# A nanobody against a bacterial virulence protein

The starting design is a 122-residue nanobody that meets its target, a bacterial virulence protein, with all three CDR loops, lying across helices and the loops beside them. The structures and outcomes described here are computed predictions, and none is measured.

Target sequence: MSLFIDHVVITVTDINKSIHFYSNILGMELQEFLSTTDNEKRKSLKFGTQKINLHEASKPFKPHAHNPLPGTMDICFLSEINVNDWIKIFDKFDIKIEDGPVIKTGANGTIKSIYVRDPDKNLIEISNQNY

Starting nanobody: QVQLVESGGGVVQPGRSLRLSCAASGFTINYAYMGWYRQAPGKQRELVASIEGAEGRTNYADSVKGRFTISRDNSKNTMYLQMNSLKPEDTAVYYCATPKTDLKLGRLTEHWGQGTQVTVSS

Predicted complex (target, then binder):
Amino acid sequence: MSLFIDHVVITVTDINKSIHFYSNILGMELQEFLSTTDNEKRKSLKFGTQKINLHEASKPFKPHAHNPLPGTMDICFLSEINVNDWIKIFDKFDIKIEDGPVIKTGANGTIKSIYVRDPDKNLIEISNQNY
Amino acid sequence: QVQLVESGGGVVQPGRSLRLSCAASGFTINYAYMGWYRQAPGKQRELVASIEGAEGRTNYADSVKGRFTISRDNSKNTMYLQMNSLKPEDTAVYYCATPKTDLKLGRLTEHWGQGTQVTVSS
């Protein structure tokens, strides 16, 4: 297949709160780089072979989505960590489980999912494949 | 990578004050769950104080309540422990720590600094 998701962008109201959620809680790696366009540091969160780029809602970098607004993402992460262990991690950080564990249909078959909200109320699904 | 570096330890007389610093890199402290721990010789490491979440909720061990204050300076990415009215029983190595999910290990782990020695003696 010659097409893969390399990254997505999320627009956030408080970049440090989002970094804590995606890096400390979800375990993604915070990366910083200097934009050659405006000489400002940009921040991303790497996981596996993909990343999430962070844009601040008060100053979204161009080009951006037509409506670069907080809370517009609904995304599922597949994980090899059991959802029951994710529940324990979320409990440590006082993150409410909004739904699950429940059985859902993923891109490659049945998944077992839990749902949480990130700081901007984006819907975050964490799922096990082949449970 | 996550790094935590403590500083500000030293030798002081009873009743005096010290301020410990924990400089963080590789993550932001703004909303982090962070704690100060101490370990006296021959004793288990114990939680001294913690600061948690966006509201900065603080917790203290009974033995230091009213004498120690935990705080953070988000502009310097640094957490502090102000230690007043120091007693000989406060003598220990002081560590800062923060929990982080380690995706390679598949579990929540604690990241620790190297520690800074505090000695309270006449």

Numbering runs sequentially along each chain and follows no antibody scheme. In CDR1, T28, N30 and Y31 gather around target N16, while Y33 rests on target F93. CDR2 contributes a salt bridge from R57 to target D94. In CDR3, T101 pairs its backbone with that of target N24, hydrogen-bonds to the backbone of target I25, and nestles against target L26, G27 and W86.

## The CDR3 anchor and the surrounding loops

The first mutant combines N30S, R57N, T101V and T109Q, and its predicted binding is essentially unchanged. V101 keeps the backbone pairing but trades the hydrogen bond to target I25 for nonpolar contact with target I25 and I89. N57 gives up the salt bridge, S30 still meets target N16, and position 109 makes no lasting contact either way. These effects may be small or may cancel. The starting design remains the incumbent, the best so far and the parent of the next mutant.

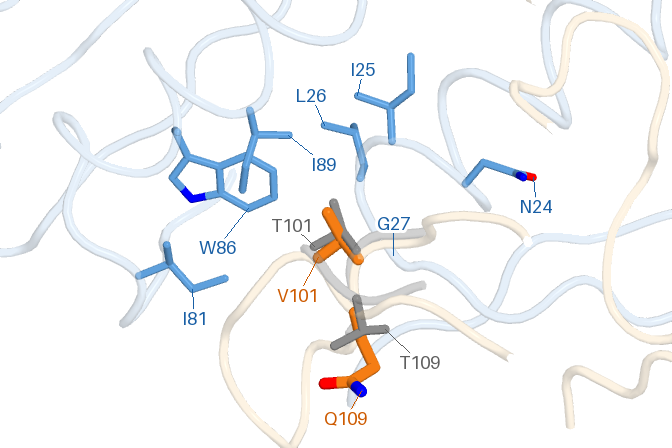
T101V and T109Q near target N24, I25, W86 and I89, with old side chains gray, new ones orange and target residues blue. Only one of the repeated predictions is pictured each time, with dashes for its possible hydrogen bonds; the text goes by what most predictions agree on, which may be fewer bonds.

Together, T28N, Y31M, R57H and T101R are predicted to make a far looser binder. The mutant cannot be placed reliably, so its contacts are unknown. All four original residues made polar bonds to the target. Arginine may be too large for the threonine's niche, but it cannot be singled out.

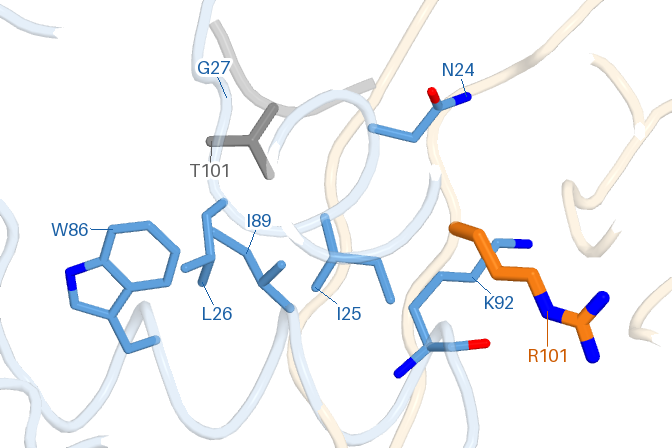
T101R, with the mutant laid onto the earlier pose, near target N24 to G27, W86 and K92.

The predicted effect of A54P, R57N, P99A and G106Q is to strengthen binding. Where A54 only grazed target K17, the proline ring lies against target N16, K17 and H20. Q106 hydrogen-bonds to target E80, A99 eases away from target F93, and the salt bridge from position 57 goes. The nanobody also shifts, taking Y31 off target D14 and bringing E52 into a hydrogen bond with target H20. A closer fit of CDR2 is a plausible explanation, though no change is isolated. All four are carried forward.

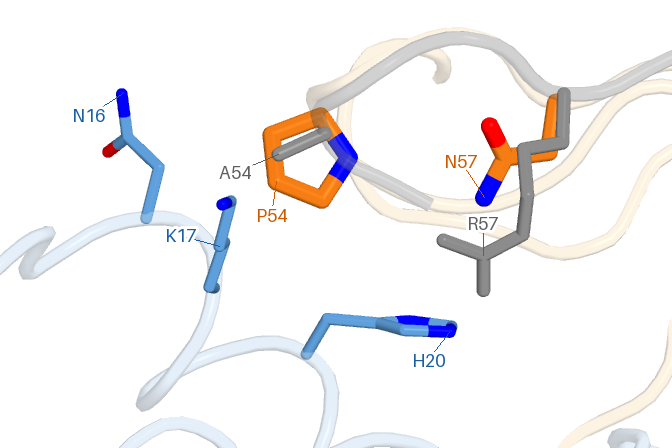
A54P and R57N, with the old binder laid onto the new pose, shown with target N16, K17 and H20.

## CDR2 and the base of CDR3

After E52N, modelled binding improves. Glutamate leaned on target H20 and F93; asparagine keeps the hydrogen bond to H20 and adds one to the F93 backbone. An amide can donate hydrogen bonds as well as accept them, which may suit this spot better than a carboxylate. Binder Y33 and A99 also gain backbone hydrogen bonds to target N24. This mutant becomes the incumbent.

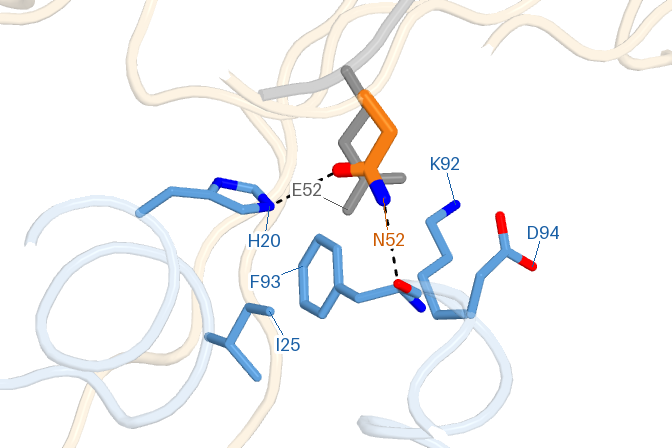
E52N among target H20, K92, F93 and D94.

With E55D, binding is expected to stay level with the incumbent. Either acid forms a salt bridge with target K17, whose flexible side chain presumably absorbs the difference in length. E55 stays.

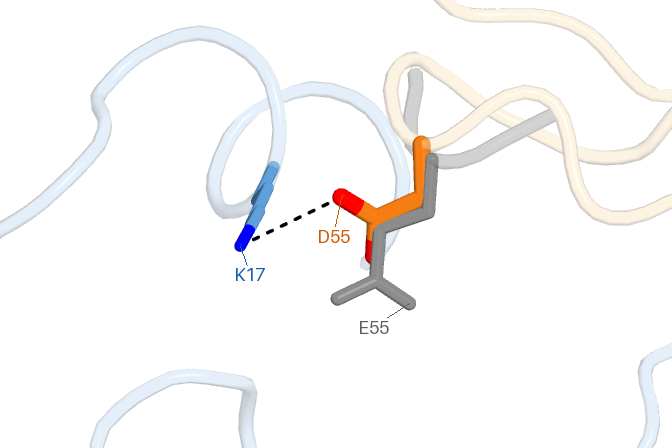
E55D beside target K17.

The binder bearing A99Y is predicted to fall far short of the incumbent. Alanine touched target F93 and bonded through its backbone to target N24; tyrosine does neither and lies against target K92. The bonds from Y33 to target N24 and from N52 to target F93 also disappear, suggesting that the ring is too bulky for the surrounding loops to settle.

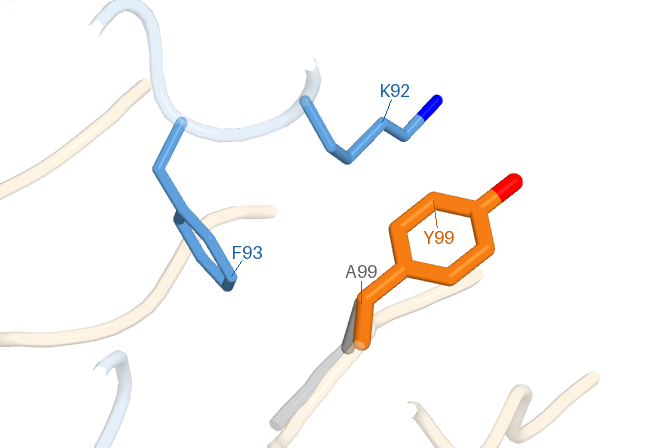
A99Y beside target K92 and F93.

## The outer reach of CDR3 and its partner loops

In predicted binding, the Q106G mutant is about unchanged. Returning to glycine removes the hydrogen bond to target E80 and most contact with target I81, so the glutamine apparently contributes little. The incumbent keeps Q106.

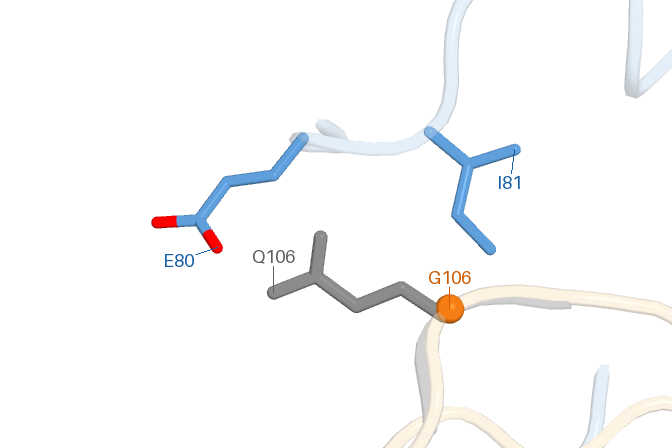
Q106G beside target E80 and I81.

Combining N52K, E55G, K100H and L103M is expected to loosen binding. K52 finds a salt bridge with target D94 but abandons the bonds to target H20 and F93. G55 cannot pair with target K17, H100 loses the hydrogen bond to target S23, and M103 exchanges target W86 for F47. The new charge pair seems insufficient to repay these losses.

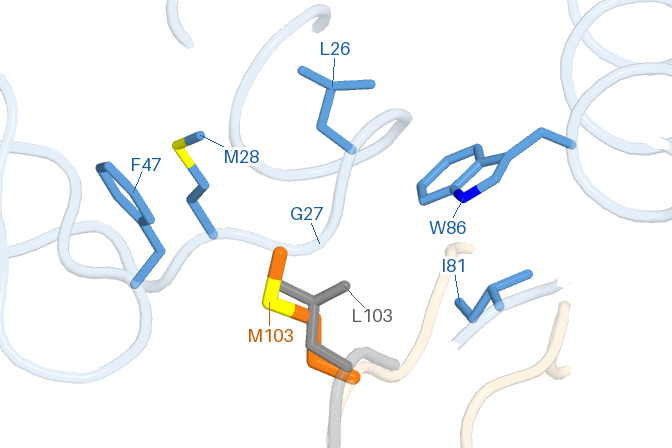
L103M among target G27, F47 and W86.

What Y33D, T101F, Q106Y and R107F do to computed binding is weaken it severely. No trustworthy arrangement of the complex emerges, so contacts cannot explain the result. Possible causes include a charge where Y33 covered target F93 and a large ring where T101 bonded to the target backbone.

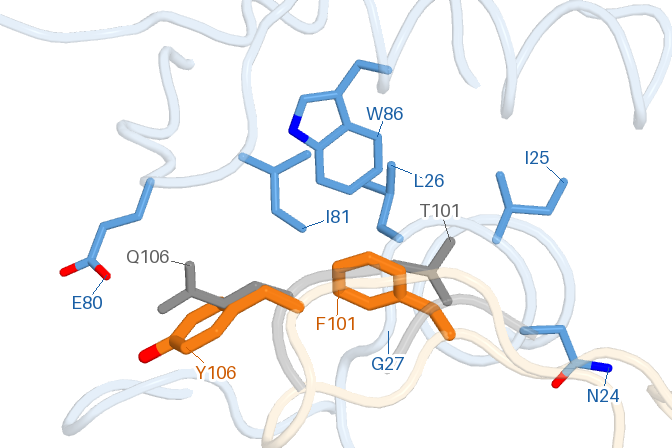
T101F and Q106Y with target N24 to G27, E80, I81 and W86.

## CDR1 and CDR2 against the helices

Following N30L, Y33L, Q106K and R107K, predicted binding improves. L30 settles against target N16, which asparagine had only brushed. L33 preserves the tyrosine's contact with target K92 and F93, although positions 33 and 99 lose their backbone bonds to target N24. K106 turns the hydrogen bond with target E80 into a salt bridge, while position 107 stays marginal. Added packing and charge pairing could both contribute, and all four changes enter the incumbent.

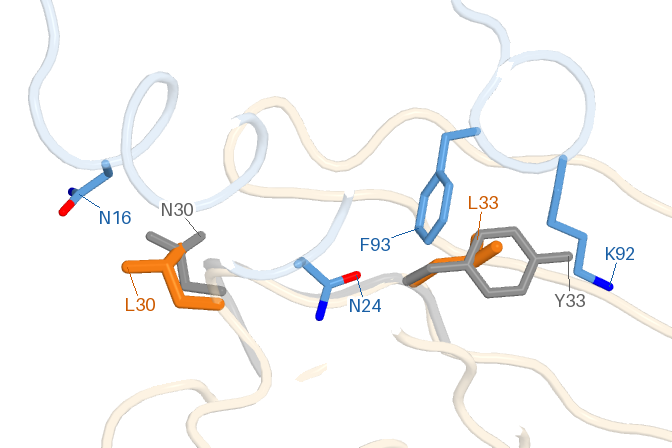
Y33L and N30L with target N16, N24, K92 and F93.

With L33V, binding is expected to decrease. The shorter valine still touches target F93 but no longer reaches target K92, and N52 loses its hydrogen bond to target H20. Leucine's reach seems to help seat the neighbouring loop as well.

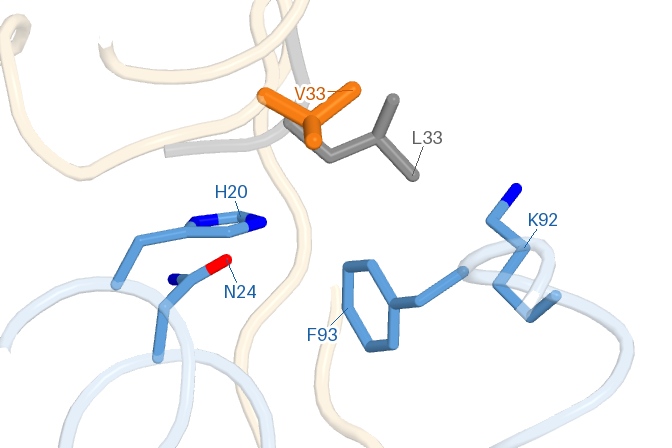
L33V near target H20, N24, K92 and F93.

The G53T mutant underperforms the incumbent in the prediction. Glycine lay just within reach of target H20, whereas threonine makes no lasting contact, and the bond from N52 to H20 again disappears. This turn may need glycine's small size or backbone freedom.

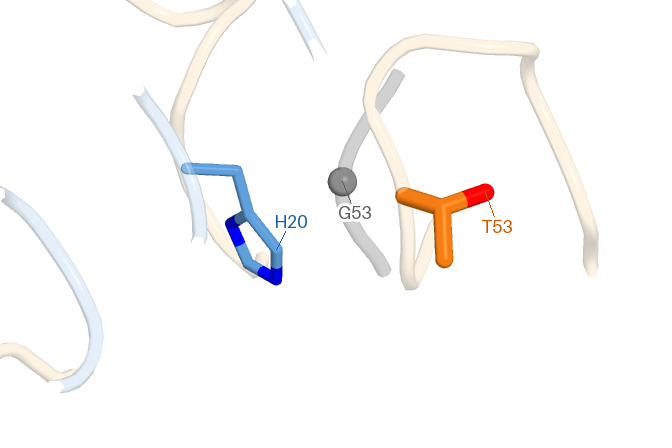
G53T near target H20.

## The niche beside target W86

In predicted binding, T101I is severely impaired. Isoleucine adds nonpolar contact with target I25 and I89 but loses both the hydrogen bond to I25 and the backbone pairing with target N24. Valine kept that pairing in the first mutant, so the extra bulk probably matters beyond the missing hydroxyl.

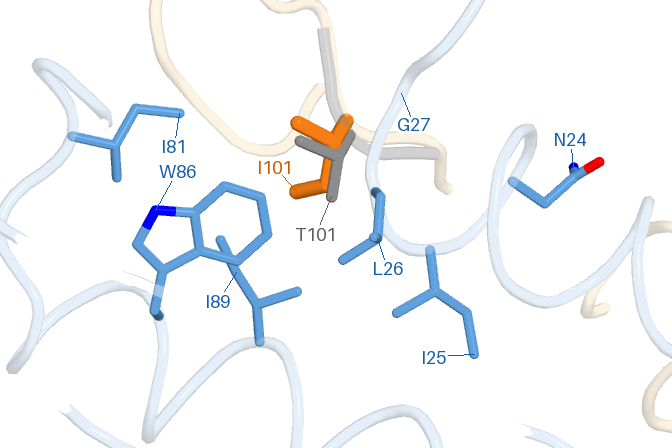
T101I among target N24 to G27, W86 and I89.

The set L30I, L33I, E55M and T101V is predicted to give a much looser binder. I30 withdraws from target N16, I33 loses target K92, and M55 touches target K17 without a salt bridge. V101 again keeps the backbone pairing but lacks the bond to target I25. Elsewhere, N52 loses its bond to target H20 and L103 leaves target W86. Since valine was tolerated in another combination, the damage may be cumulative.

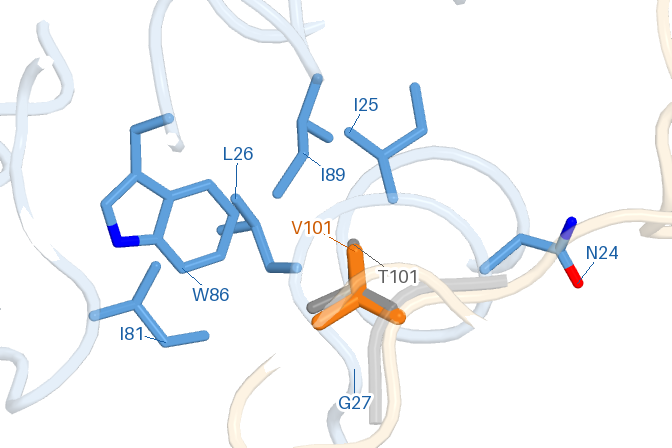
T101V with target N24 to G27, I81, W86 and I89.

The computed effect of L30S, P54A, A99L and T101V is to weaken binding greatly. S30 lets go of target N16, and A54 retains only target K17 from the proline's contacts. L99 gains nothing for its size, V101 behaves as before, and the bond from N52 to target H20 is lost. Reduced packing along that helix is a reasonable suspect, though the changes cannot be separated.

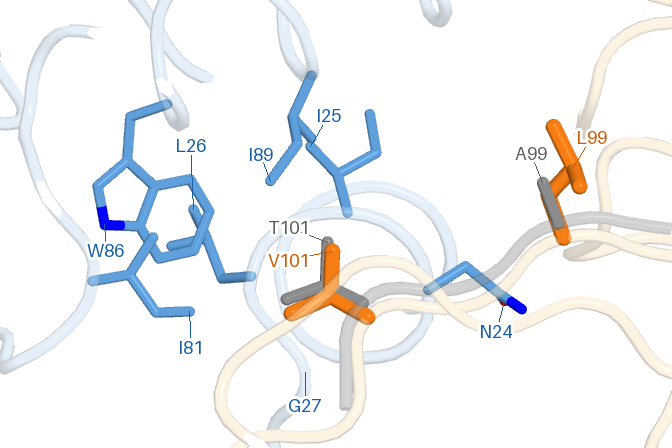
T101V and A99L with target N24 to G27, W86 and I89.

After A99V, T101D, L103F and K106M, modelled binding is sharply reduced, and the incumbent stands. The mutant finds no reliable position on the target, so there are no new contacts to compare. Aspartate would bring a charge into the largely nonpolar niche of T101, phenylalanine would add bulk where L103 met target G27 and W86, and methionine cannot keep the salt bridge to target E80. Any of these could contribute, as could the larger side chain at 99.

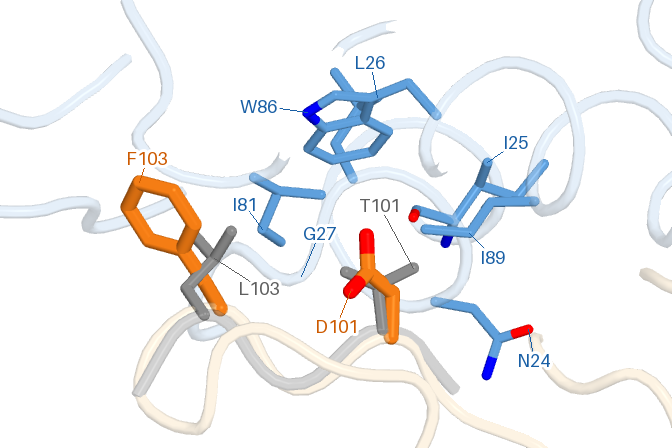
T101D and L103F with target N24 to G27, I81, W86 and I89.

## What the target asks of a binder

The best design is the incumbent formed by adding N30L, Y33L, Q106K and R107K. Relative to the start it carries N30L, Y33L, E52N, A54P, R57N, P99A, G106K and R107K. It is predicted to bind far better, with a confidently modelled interface.

Final nanobody: QVQLVESGGGVVQPGRSLRLSCAASGFTILYALMGWYRQAPGKQRELVASINGPEGNTNYADSVKGRFTISRDNSKNTMYLQMNSLKPEDTAVYYCATAKTDLKLKKLTEHWGQGTQVTVSS

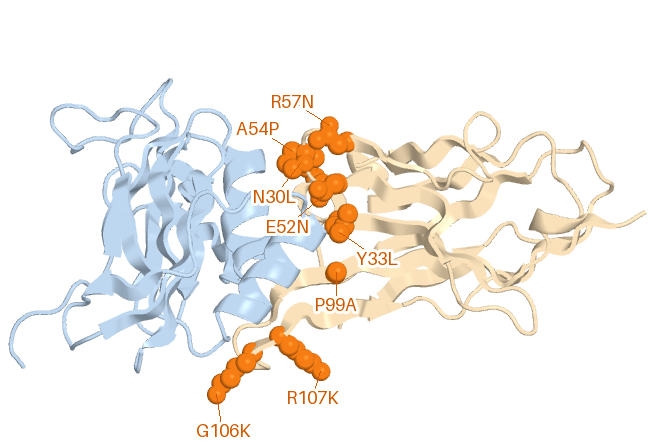
The whole final complex, with the target pale blue, the binder pale orange and side chains that differ from the start as orange spheres.

The predictions favor a compact threonine at binder position 101, bonded to the backbone of target N24 and I25, flanked by K100 at target S23 and L103 at target W86. Along the helix bearing target N16 to H20, they favor packing from binder L30, Y31 and P54, glycine at 53, and an acid of either length at 55 facing target K17. Asparagine is preferred at 52, and every mutant seen to lose its bond to target H20 fares worse. Target K92 and F93 are covered by leucines at 33 and 108. Lysine at 106 complements target E80, though its separate benefit is untested, and the original salt bridge to target D94 appears dispensable.

The predictions disfavor bulky residues at 99 and 101 and β-branched ones at 33 and 53. On this surface, extra nonpolar contact seems a poor trade when it displaces the backbone pairing that anchors CDR3.